The target was a Uma2 family endonuclease from Streptomyces.

Target sequence: MTVMTDRPHMLTEEFEELAFAARNRMEGLQLEFIDGKLRSRALGDGSHGMIVQWLTRICMQHDPELWLHPGRGLKVQAGRDGRAIPNASLAHSGAFAGHGEWSDPDPVLMAVEVTSWNSDTDRRHHQEKPRVYAESGIPVYLVIDRAKFEVSVHSEPAGQRYECVRTVSYGRDVHLPDPVGITLRTEVLKDWVR

Starting nanobody, numbered sequentially along the chain: QVQLVESGGRLVQTGGSLRLSCAASGDIYIPYEMGWFRQAPGKEREFVAAILIYGASKYYADSVAGRFTISRDNAKNTVALQMNSLKPEDTAIYYCAAALIPRDDDELYYWGQGTQVTVSS

Backbone model:
């Protein structure tokens, strides 16, 4: 079956109208728009939520003004044509005050993705998202890979990629570099693998 | 499984009008766009018209703009194509198509089986 490559490309404005209508029409759908293509965002389970709250606590204990904002829609890529919803975005308190559904990524210090336990989204989290967030100038990208039991930290964005990537197994410490400046102790992640 | 069912294709004379309809049924993926493509014998399938289910934006190929109108039922996953001022060049198999988003995946496209439209001189 031939793909619909010959139809007019959806404009970012049209995507935003679609995503708003779908969200408000009772399905709870969250959509992303990357490279002119739509896709849905994975629903998190209980362990996903626990991991996000664990990170929230660590960040606030380090600096009470450092907030991990869940589900913040961001205008991404160099041209700001893309729309992504990281599982969480680290920024100072008040950074998104007065913003609409989609925010400029400039205040974001770190984007966070927590993979689904049984997800086939490895390409998305380890290939596409690093490119997208690096293009947006987000300094740090943290992946908590529940399928591989690994934590990956991407930093030093340069164009379409991060120049530095560090991956550790659950249980090992990993450093979130400046501007985050936190060392994560990941042992507790082992308690949430089920 | 998603099924798209077209209806309304038939033989008409040049200058005539015809209305095609397409209904979507089956297990729920999230349809966001529906439309029509056509394929004449010996030619590549070409885009005809599309409508966003939630934005109401409509798109037309240049060859049909002003003659064809796409519409949808606000409460249902159905679309129609009103074809006026038909020309022999409009003779083709018309396929309904839908763009769907599976949960936690990239968009996916489904096609109907097609309905024949023949425009005689």
């Amino acid at each position: 079956m031939t793909v619909m490559t010959d139809r007019p490309h959806m404009l970012t404005e049209e995507f935003e109208e679609l995503a708003f209508a779908a969200r408000n029409r009772m399905e709870g759908l969250q959509l992303e728009f990357i490279d002119g293509k739509l896709r849905s965002r994975a629903l998190g389970d209980g362990s996903h939520g626990m991991i996000v709250q664990w990170l929230t606590r660590i960040c606030m204990q380090h600096d009470p003004e450092l907030w991990l904002h869940p589900g913040r829609g961001l205008k991404v890529q160099a041209g700001r044509d893309g729309r992504a919803i990281p599982n969480a975005s680290l920024a100072h308190s008040g950074a998104f005050a007065g913003h609409g559904e989609w925010s400029d990524p400039d205040p974001v210090l770190m984007a966070v993705e927590v993979t689904s336990w049984n997800s086939d989204t490895d390409r998305r989290h380890h290939q596409e998202k690093p490119r997208v967030y690096a293009e947006s100038g987000i300094p740090v990208y943290l992946v908590i890979d529940r399928a591989k039991f690994e934590v990956s930290v991407h930093s030093e964005p340069a164009g379409q990629r991060y120049e530095c990537v560090r991956t550790v197994s659950y249980g090992r410490d990993v450093h979130l570099p400046d501007p985050v400046g936190i060392t994560l102790r990941t042992e507790v992640l082992k308690d949430w693998v089920r | 499984q998603v099924q798209l069912v077209e209806s309304g294709g038939r033989l008409v004379q040049t200058g005539g009008s015809l209305r095609l309809s397409c209904a979507a049924s089956g297990d729920i993926y999230i349809p966001y766009e529906m439309g029509w493509f056509r394929q004449a014998p010996g030619k590549e399938r070409e885009f005809v018209a599309a409508i966003l289910i939630y934005g109401a934006s409509k798109y037309y190929a240049d060859s049909v703009a002003g003659r064809f109108t796409i519409s949808r039922d606000n409460a249902k996953n159905t679309v129609a194509l009103q074809m006026n001022s038909l020309k022999p060049e409009d003779t083709a198999i018309y396929y309904c198509a839908a763009a769907l988003i599976p949960r936690d995946d990239d968009e996916l496209y489904y096609w109907g089986q097609g309905t024949q439209v023949t425009v005689s001189s």

All structures and outcomes were computed rather than measured, with each effect judged by comparing predicted interfaces.

The first round gave the binder aspartate in place of Glu33 and asparagine in place of Gly55. Glu33 had formed a salt bridge with target Arg7, while Gly55 had no consistent partner. Predicted binding was weaker, so the starting design remained the baseline. The variant could not be placed reliably on the target; perhaps the shorter acid reached Arg7 poorly, though either substitution could have been responsible.

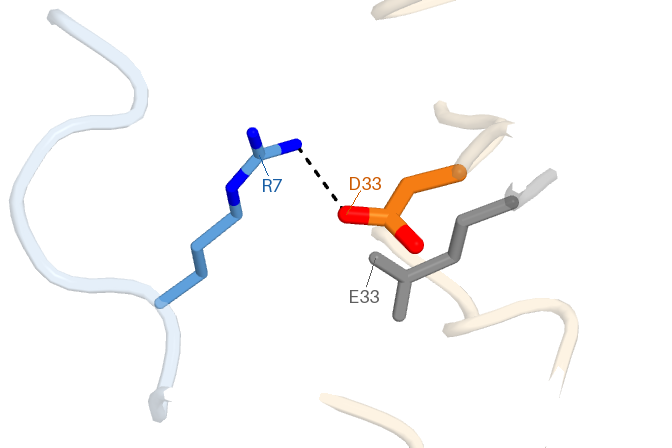
Aspartate in place of Glu33 near target Arg7, with the old side chain gray, the new one orange and target residues blue. Only one of the repeated predictions is pictured each time, with dashes for its possible hydrogen bonds; some don't hold up in repeat predictions, and the text doesn't count them.

Next came tryptophan in place of Tyr109, a CDR3 residue that lay against target Met4. This was predicted to impair binding and was dropped. No dependable binding mode emerged, so a poor fit for the larger ring was only a guess.

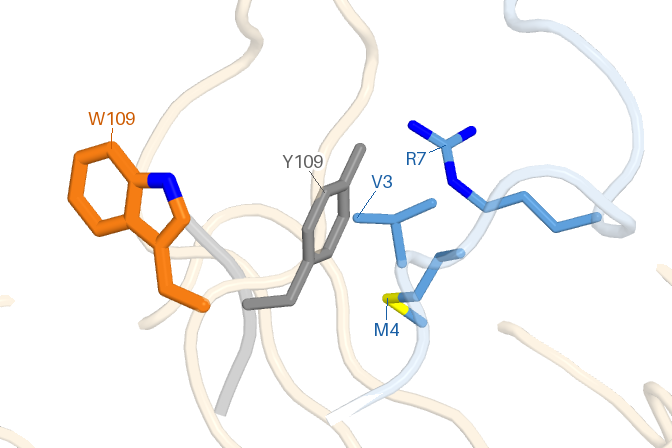
Tryptophan in place of Tyr109, overlaid on the earlier pose with target Val3, Met4 and Arg7.

Round three combined serine in place of Gly55 with proline in place of Glu107. The glycine had no regular contact, and the glutamate only grazed target Leu38. Computed binding went up sharply, and both substitutions entered the baseline. Ser55 now rested against target Glu14 and Glu17, while Pro107 made no lasting contact. A small polar group may have suited that acidic helix, and proline may have stiffened CDR3, but their contributions could not be separated.

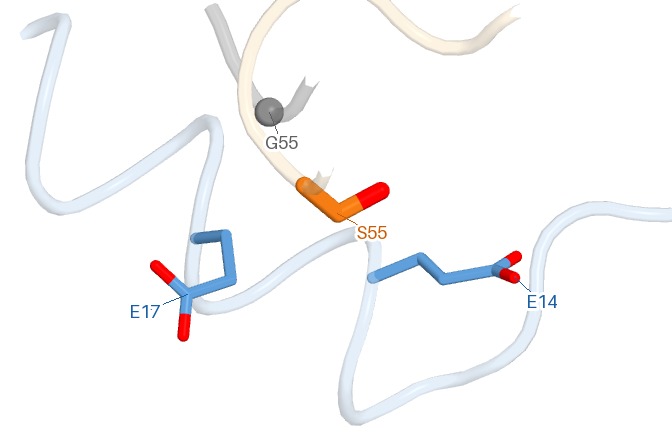
Serine in place of Gly55, beside target Glu14 and Glu17.

Round four tried methionine in place of Pro102 and tyrosine in place of Pro107. Pro102 had touched target Leu38 and made a backbone hydrogen bond to target Ser40; Pro107 had no partner. The pair was predicted to destabilize the complex and was discarded. Tyr107 reached Leu38, but Met102 kept neither of the proline's interactions, suggesting that the loop had lost a useful shape.

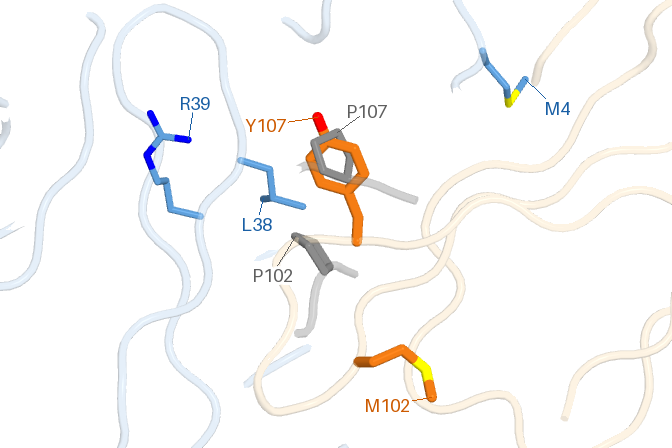
Tyrosine in place of Pro107 and methionine in place of Pro102, with target Met4, Leu38 and Arg39.

In round five, the substitution was tyrosine in place of Ala97, which had not engaged the target. The variant was expected to be a stronger binder and became the baseline. Tyr97 lay against target Arg7, and binder Tyr109 gained a hydrogen bond to the same arginine. Aromatic rings pair well with arginine, and this one probably bridged a gap that alanine could not.

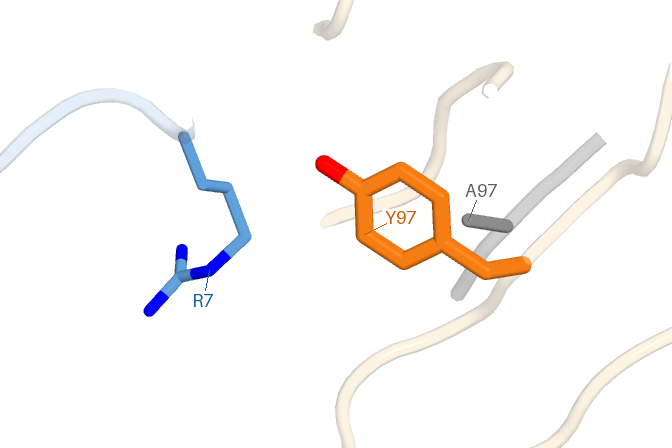
Tyrosine in place of Ala97, next to target Arg7.

Round six put serine in place of Asp105 and asparagine in place of Asp106, neither of which held a steady contact in the baseline. Predicted binding was essentially unchanged, and the aspartates stayed. Ser105 merely brushed target Arg39 and Asn106 found no partner, so these charges seemed to matter little.

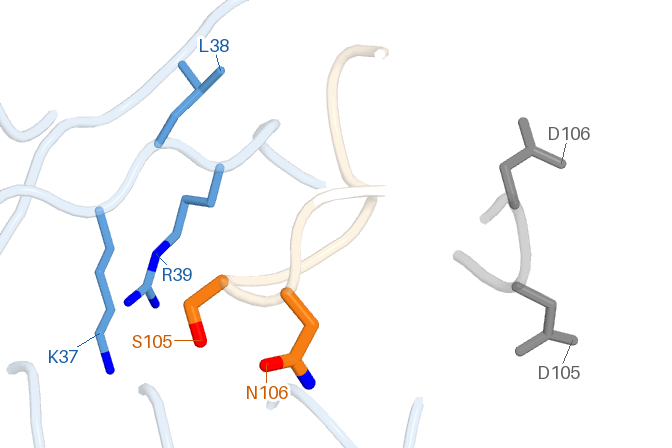
Serine in place of Asp105 and asparagine in place of Asp106 near target Lys37, Leu38 and Arg39, with the old binder overlaid on the new pose.

Lysine in place of Ile101 and glutamine in place of Arg103 followed. Ile101 had nestled among target Met26, Leu29 and Leu31, whereas Arg103 only skimmed target Leu29 and Ser40. Computed binding went down steeply, and neither was kept. The pose became uncertain. Putting a charge into a hydrophobic patch was the likelier cause, although the lysine was never tested alone.

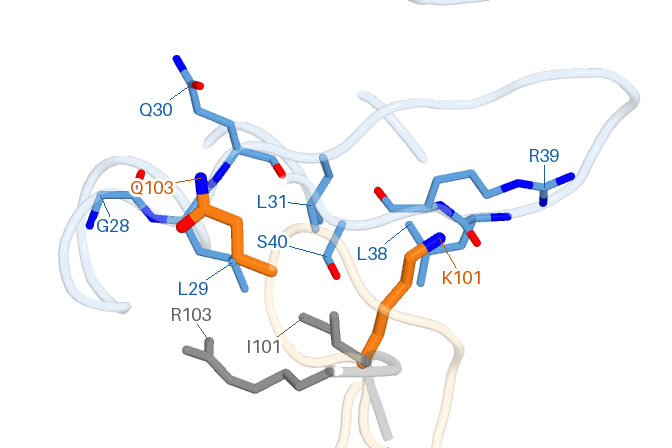
Lysine in place of Ile101 and glutamine in place of Arg103, overlaid on the earlier pose near target Leu29, Leu31, Leu38 and Ser40.

Round eight tested asparagine in place of Ser55, which sat against target Glu14. This was predicted to impair binding severely, so serine stayed. There was no trustworthy pose to inspect, but the space beside the target helix may have been too tight for an amide.

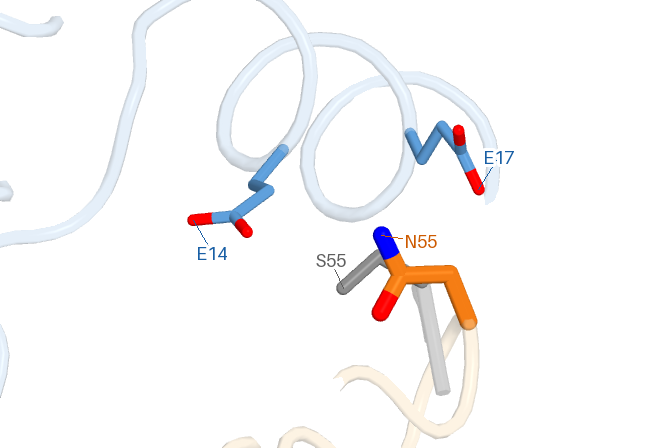
Asparagine in place of Ser55, overlaid on the earlier pose with target Glu14 and Glu17.

Round nine paired aspartate in place of Glu33 with arginine in place of Ser57. The old residues had supplied a salt bridge to target Arg7 and a hydrogen bond to target Glu14, respectively. Predicted binding was far weaker, and the baseline stood. No convincing arrangement was found. Arginine might seem a natural partner for Glu14, but its bulk, the shortened acid at 33, or both may have outweighed any attraction.

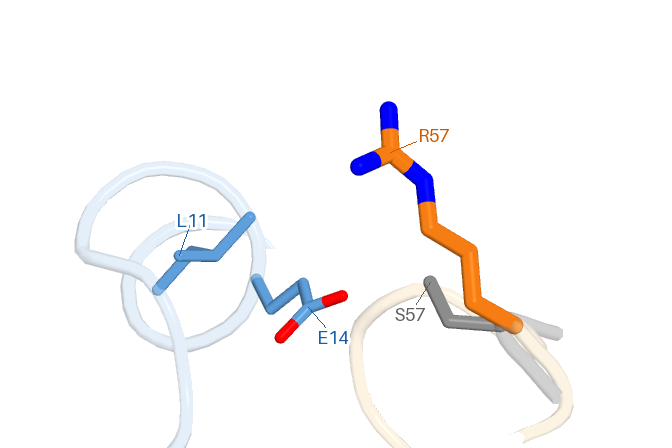
Arginine in place of Ser57, overlaid on the earlier pose with target Leu11 and Glu14.

Round ten introduced aspartate in place of Ser55 and histidine in place of Tyr59. Ser55 had touched target Glu14, while Tyr59 hydrogen-bonded to that glutamate and leaned on target Pro8. The substitutions were predicted to destabilize the complex greatly and were left behind. Their contacts could not be assigned with confidence. Plausibly the aspartate repelled Glu14, while histidine was too short to replace the tyrosine's hydroxyl.

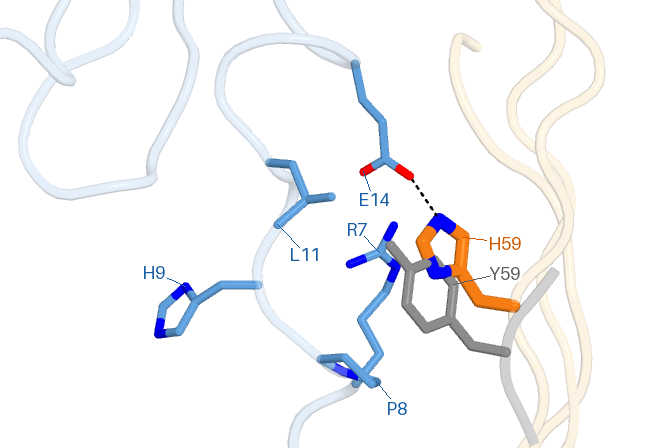
Histidine in place of Tyr59, with target Arg7, Pro8, His9, Leu11 and Glu14.

Then came tyrosine in place of Ala50 and tryptophan in place of Tyr109. Ala50 had touched target Pro8; Tyr109 had contacted target Met4 and hydrogen-bonded to target Arg7. Computed binding stayed about level, and the pair was not adopted. Tyr50 hydrogen-bonded to the target backbone at Pro8 and Met10, and Trp109 met target Met1 and Met4. However, binder positions 97 and 109 both lost Arg7, so gains and losses may have cancelled.

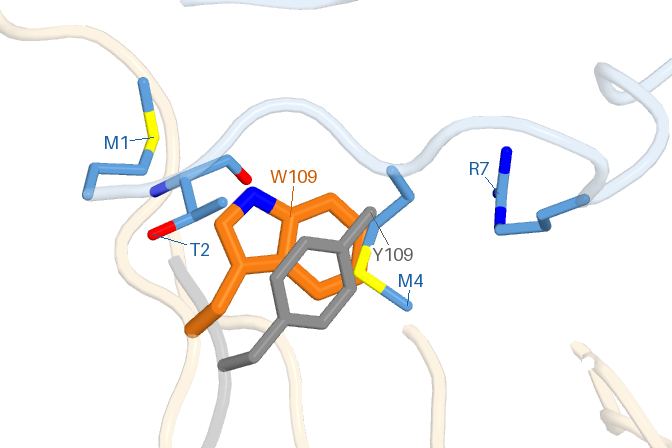
Tryptophan in place of Tyr109, with target Met1, Thr2, Met4 and Arg7.

Round twelve used serine in place of Tyr59 and leucine in place of Ile101. The tyrosine had engaged target Pro8 and Glu14, and the isoleucine target Met26, Leu29 and Leu31. The result was expected to be a much weaker binder and was set aside. Ser59 lost the hydrogen bond to Glu14, while Leu101 kept Met26 but moved toward target residues Leu38 to Ser40. Either the missing ring or the altered branching could have loosened the fit.

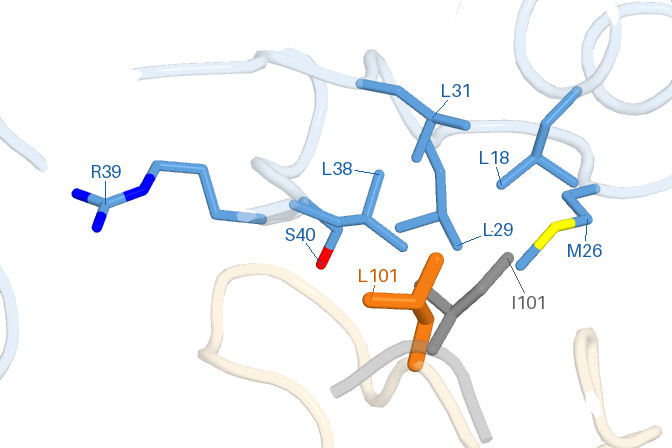
Leucine in place of Ile101, among target residues including Met26, Leu29, Leu31 and Leu38.

Round thirteen placed tyrosine in place of Pro102, the partner of target Leu38 and Ser40. Predicted binding was weaker, and proline was retained. Tyr102 scarcely reached Ser40, losing both the backbone hydrogen bond and the Leu38 contact. As with methionine earlier, this suggested that proline held the loop against the target strand.

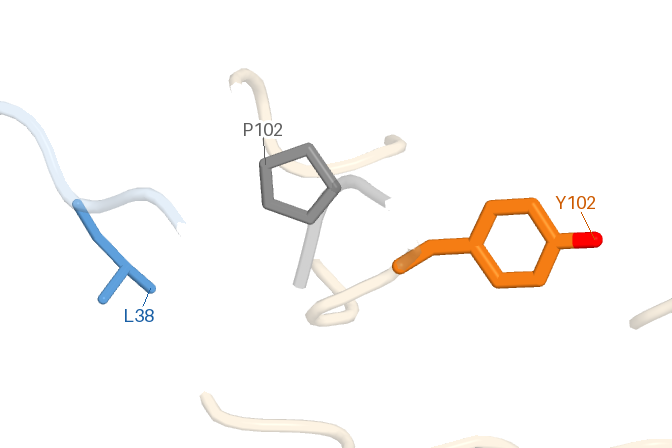
Tyrosine in place of Pro102, near target Leu38.

Round fourteen brought arginine in place of Tyr32 and phenylalanine in place of Tyr59. Tyr32 had covered target Met10, Leu18 and Leu38, and Tyr59 had engaged target Pro8 and Glu14. Computed binding dropped a long way, so both tyrosines stayed. The variant had no well-defined pose. A charge on a hydrophobic surface and the loss of the hydroxyl that bonded to Glu14 were both plausible costs.

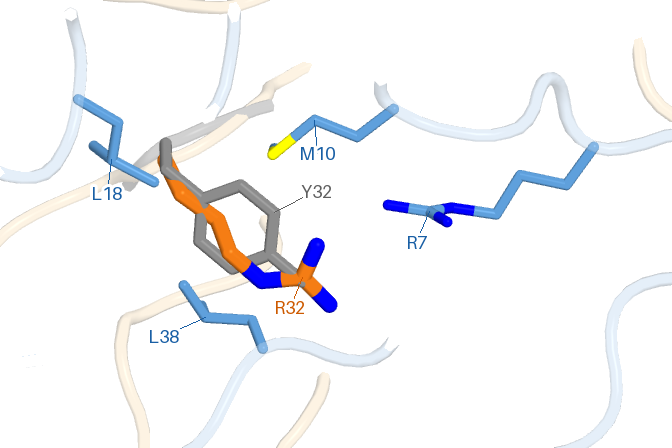
Arginine in place of Tyr32, with target Arg7, Met10, Leu18 and Leu38.

Round fifteen tried threonine in place of Ile28 and aspartate in place of Tyr109. Ile28 had no regular partner, while Tyr109 touched target Met4 and hydrogen-bonded to target Arg7. The pair was predicted to improve binding and joined the baseline. Asp109 formed a salt bridge with Arg7, and Thr28 stayed off the target. The pose also shifted, bringing binder Phe47 onto Met4 and binder Ile30 onto target Met26. The new charge pair was an appealing explanation, though it was not isolated.

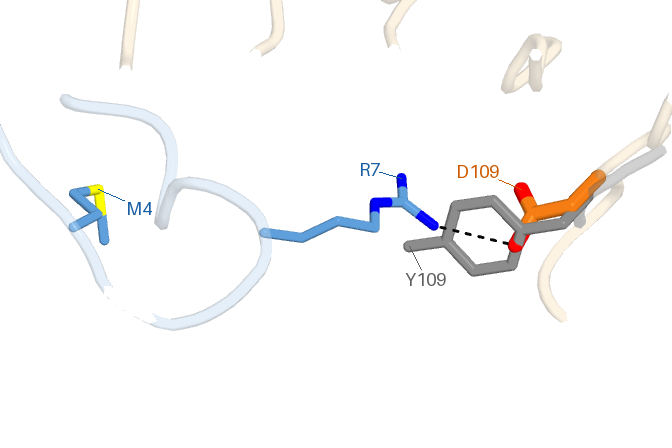
Aspartate in place of Tyr109, with target Met4 and Arg7.

Round sixteen examined asparagine in place of Asp106, which lacked a persistent contact. Computed binding hardly moved, and the substitution was not carried forward. Asn106 found no partner either, consistent with a position that contributed little.

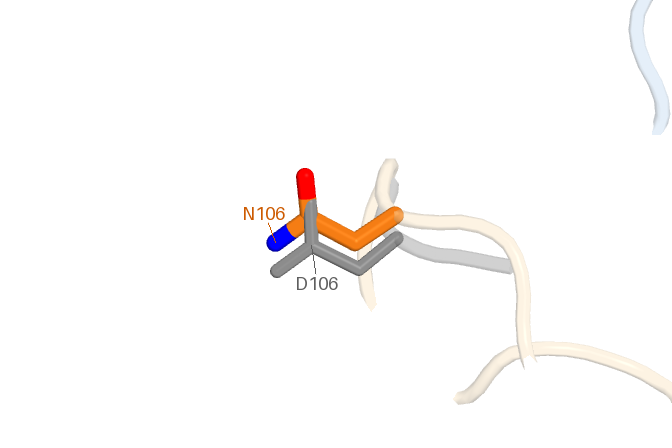
Asparagine in place of Asp106, with no target residue close enough to show.

Isoleucine in place of Pro31 and threonine in place of Leu100 came next; neither old residue had steadily touched the target. Predicted binding was about the same, leaving the baseline as it was. The new side chains also stayed clear of the target, which probably explained the tolerance.

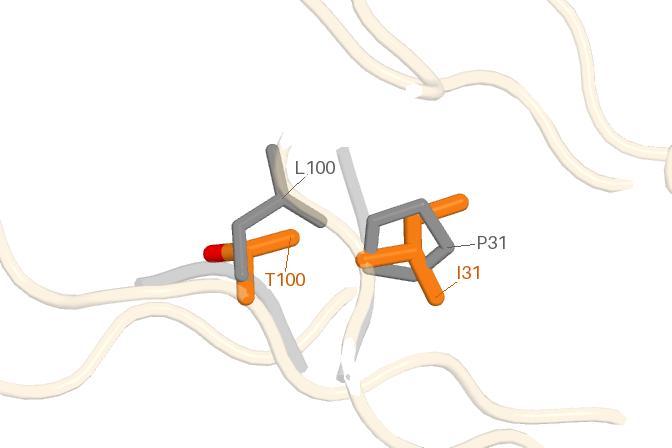
Isoleucine in place of Pro31 and threonine in place of Leu100, with no target residue near enough to draw.

Round eighteen combined leucine in place of Tyr54 with glycine in place of Arg103. Tyr54 had spanned target Glu17, Leu18, Ala21 and Met26, and Arg103 had made a backbone hydrogen bond to target Ser40. The pair was predicted to impair binding greatly and was rejected. Leu54 reached only Glu17 and Leu18, Gly103 lost the backbone bond, and binder Ser57 lost its hydrogen bond to target Glu14. Reduced coverage of the helix and a floppier CDR3 may both have contributed.

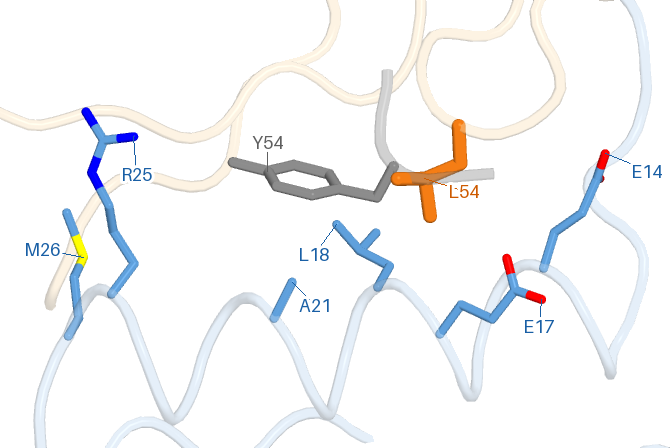
Leucine in place of Tyr54, facing target residues including Glu17, Leu18, Ala21 and Met26.

The best design was the baseline from round fifteen, carrying Thr28, Ser55, Tyr97, Pro107 and Asp109. Its predicted binding was far stronger than that of the starting nanobody, and its interface was modelled with confidence.

Final sequence: QVQLVESGGRLVQTGGSLRLSCAASGDTYIPYEMGWFRQAPGKEREFVAAILIYSASKYYADSVAGRFTISRDNAKNTVALQMNSLKPEDTAIYYCYAALIPRDDDPLDYWGQGTQVTVSS

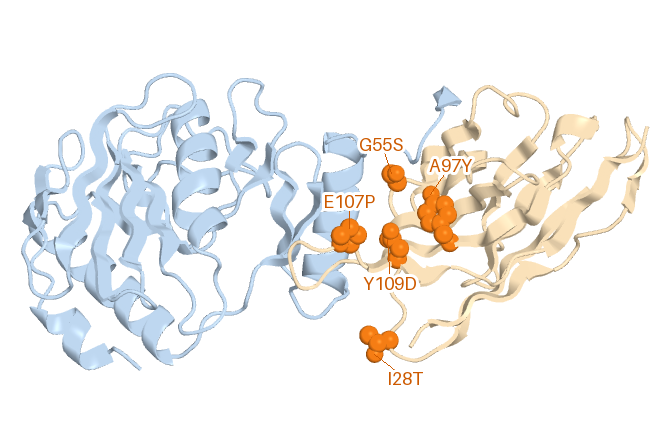
The whole final complex, with the target pale blue, the binder pale orange and side chains that differ from the start as orange spheres.

Overall, the predictions favored surrounding target Arg7 with acids and an aromatic ring, supplied by binder Glu33, Asp109 and Tyr97. Along the target helix bearing Glu14, they favored small polar residues at binder positions 55 and 57, tyrosine at 59 for its hydrogen bond, and the broad ring of Tyr54. The target's hydrophobic surface, including Leu18, Met26, Leu29, Leu31 and Leu38, was best matched by binder Tyr32 and Ile101, with binder Pro102 and Arg103 making backbone hydrogen bonds to target Ser40.

The clearest things to avoid, from single substitutions, were asparagine at binder position 55, tyrosine at 102 and, in the starting design at least, tryptophan at 109. Paired substitutions argued less directly against positive charges at 32, 57 or 101, an acid at 55, and smaller side chains at 33, 54 or 59. The changes tried at 31, 100, 105 and 106 made little difference to predicted binding.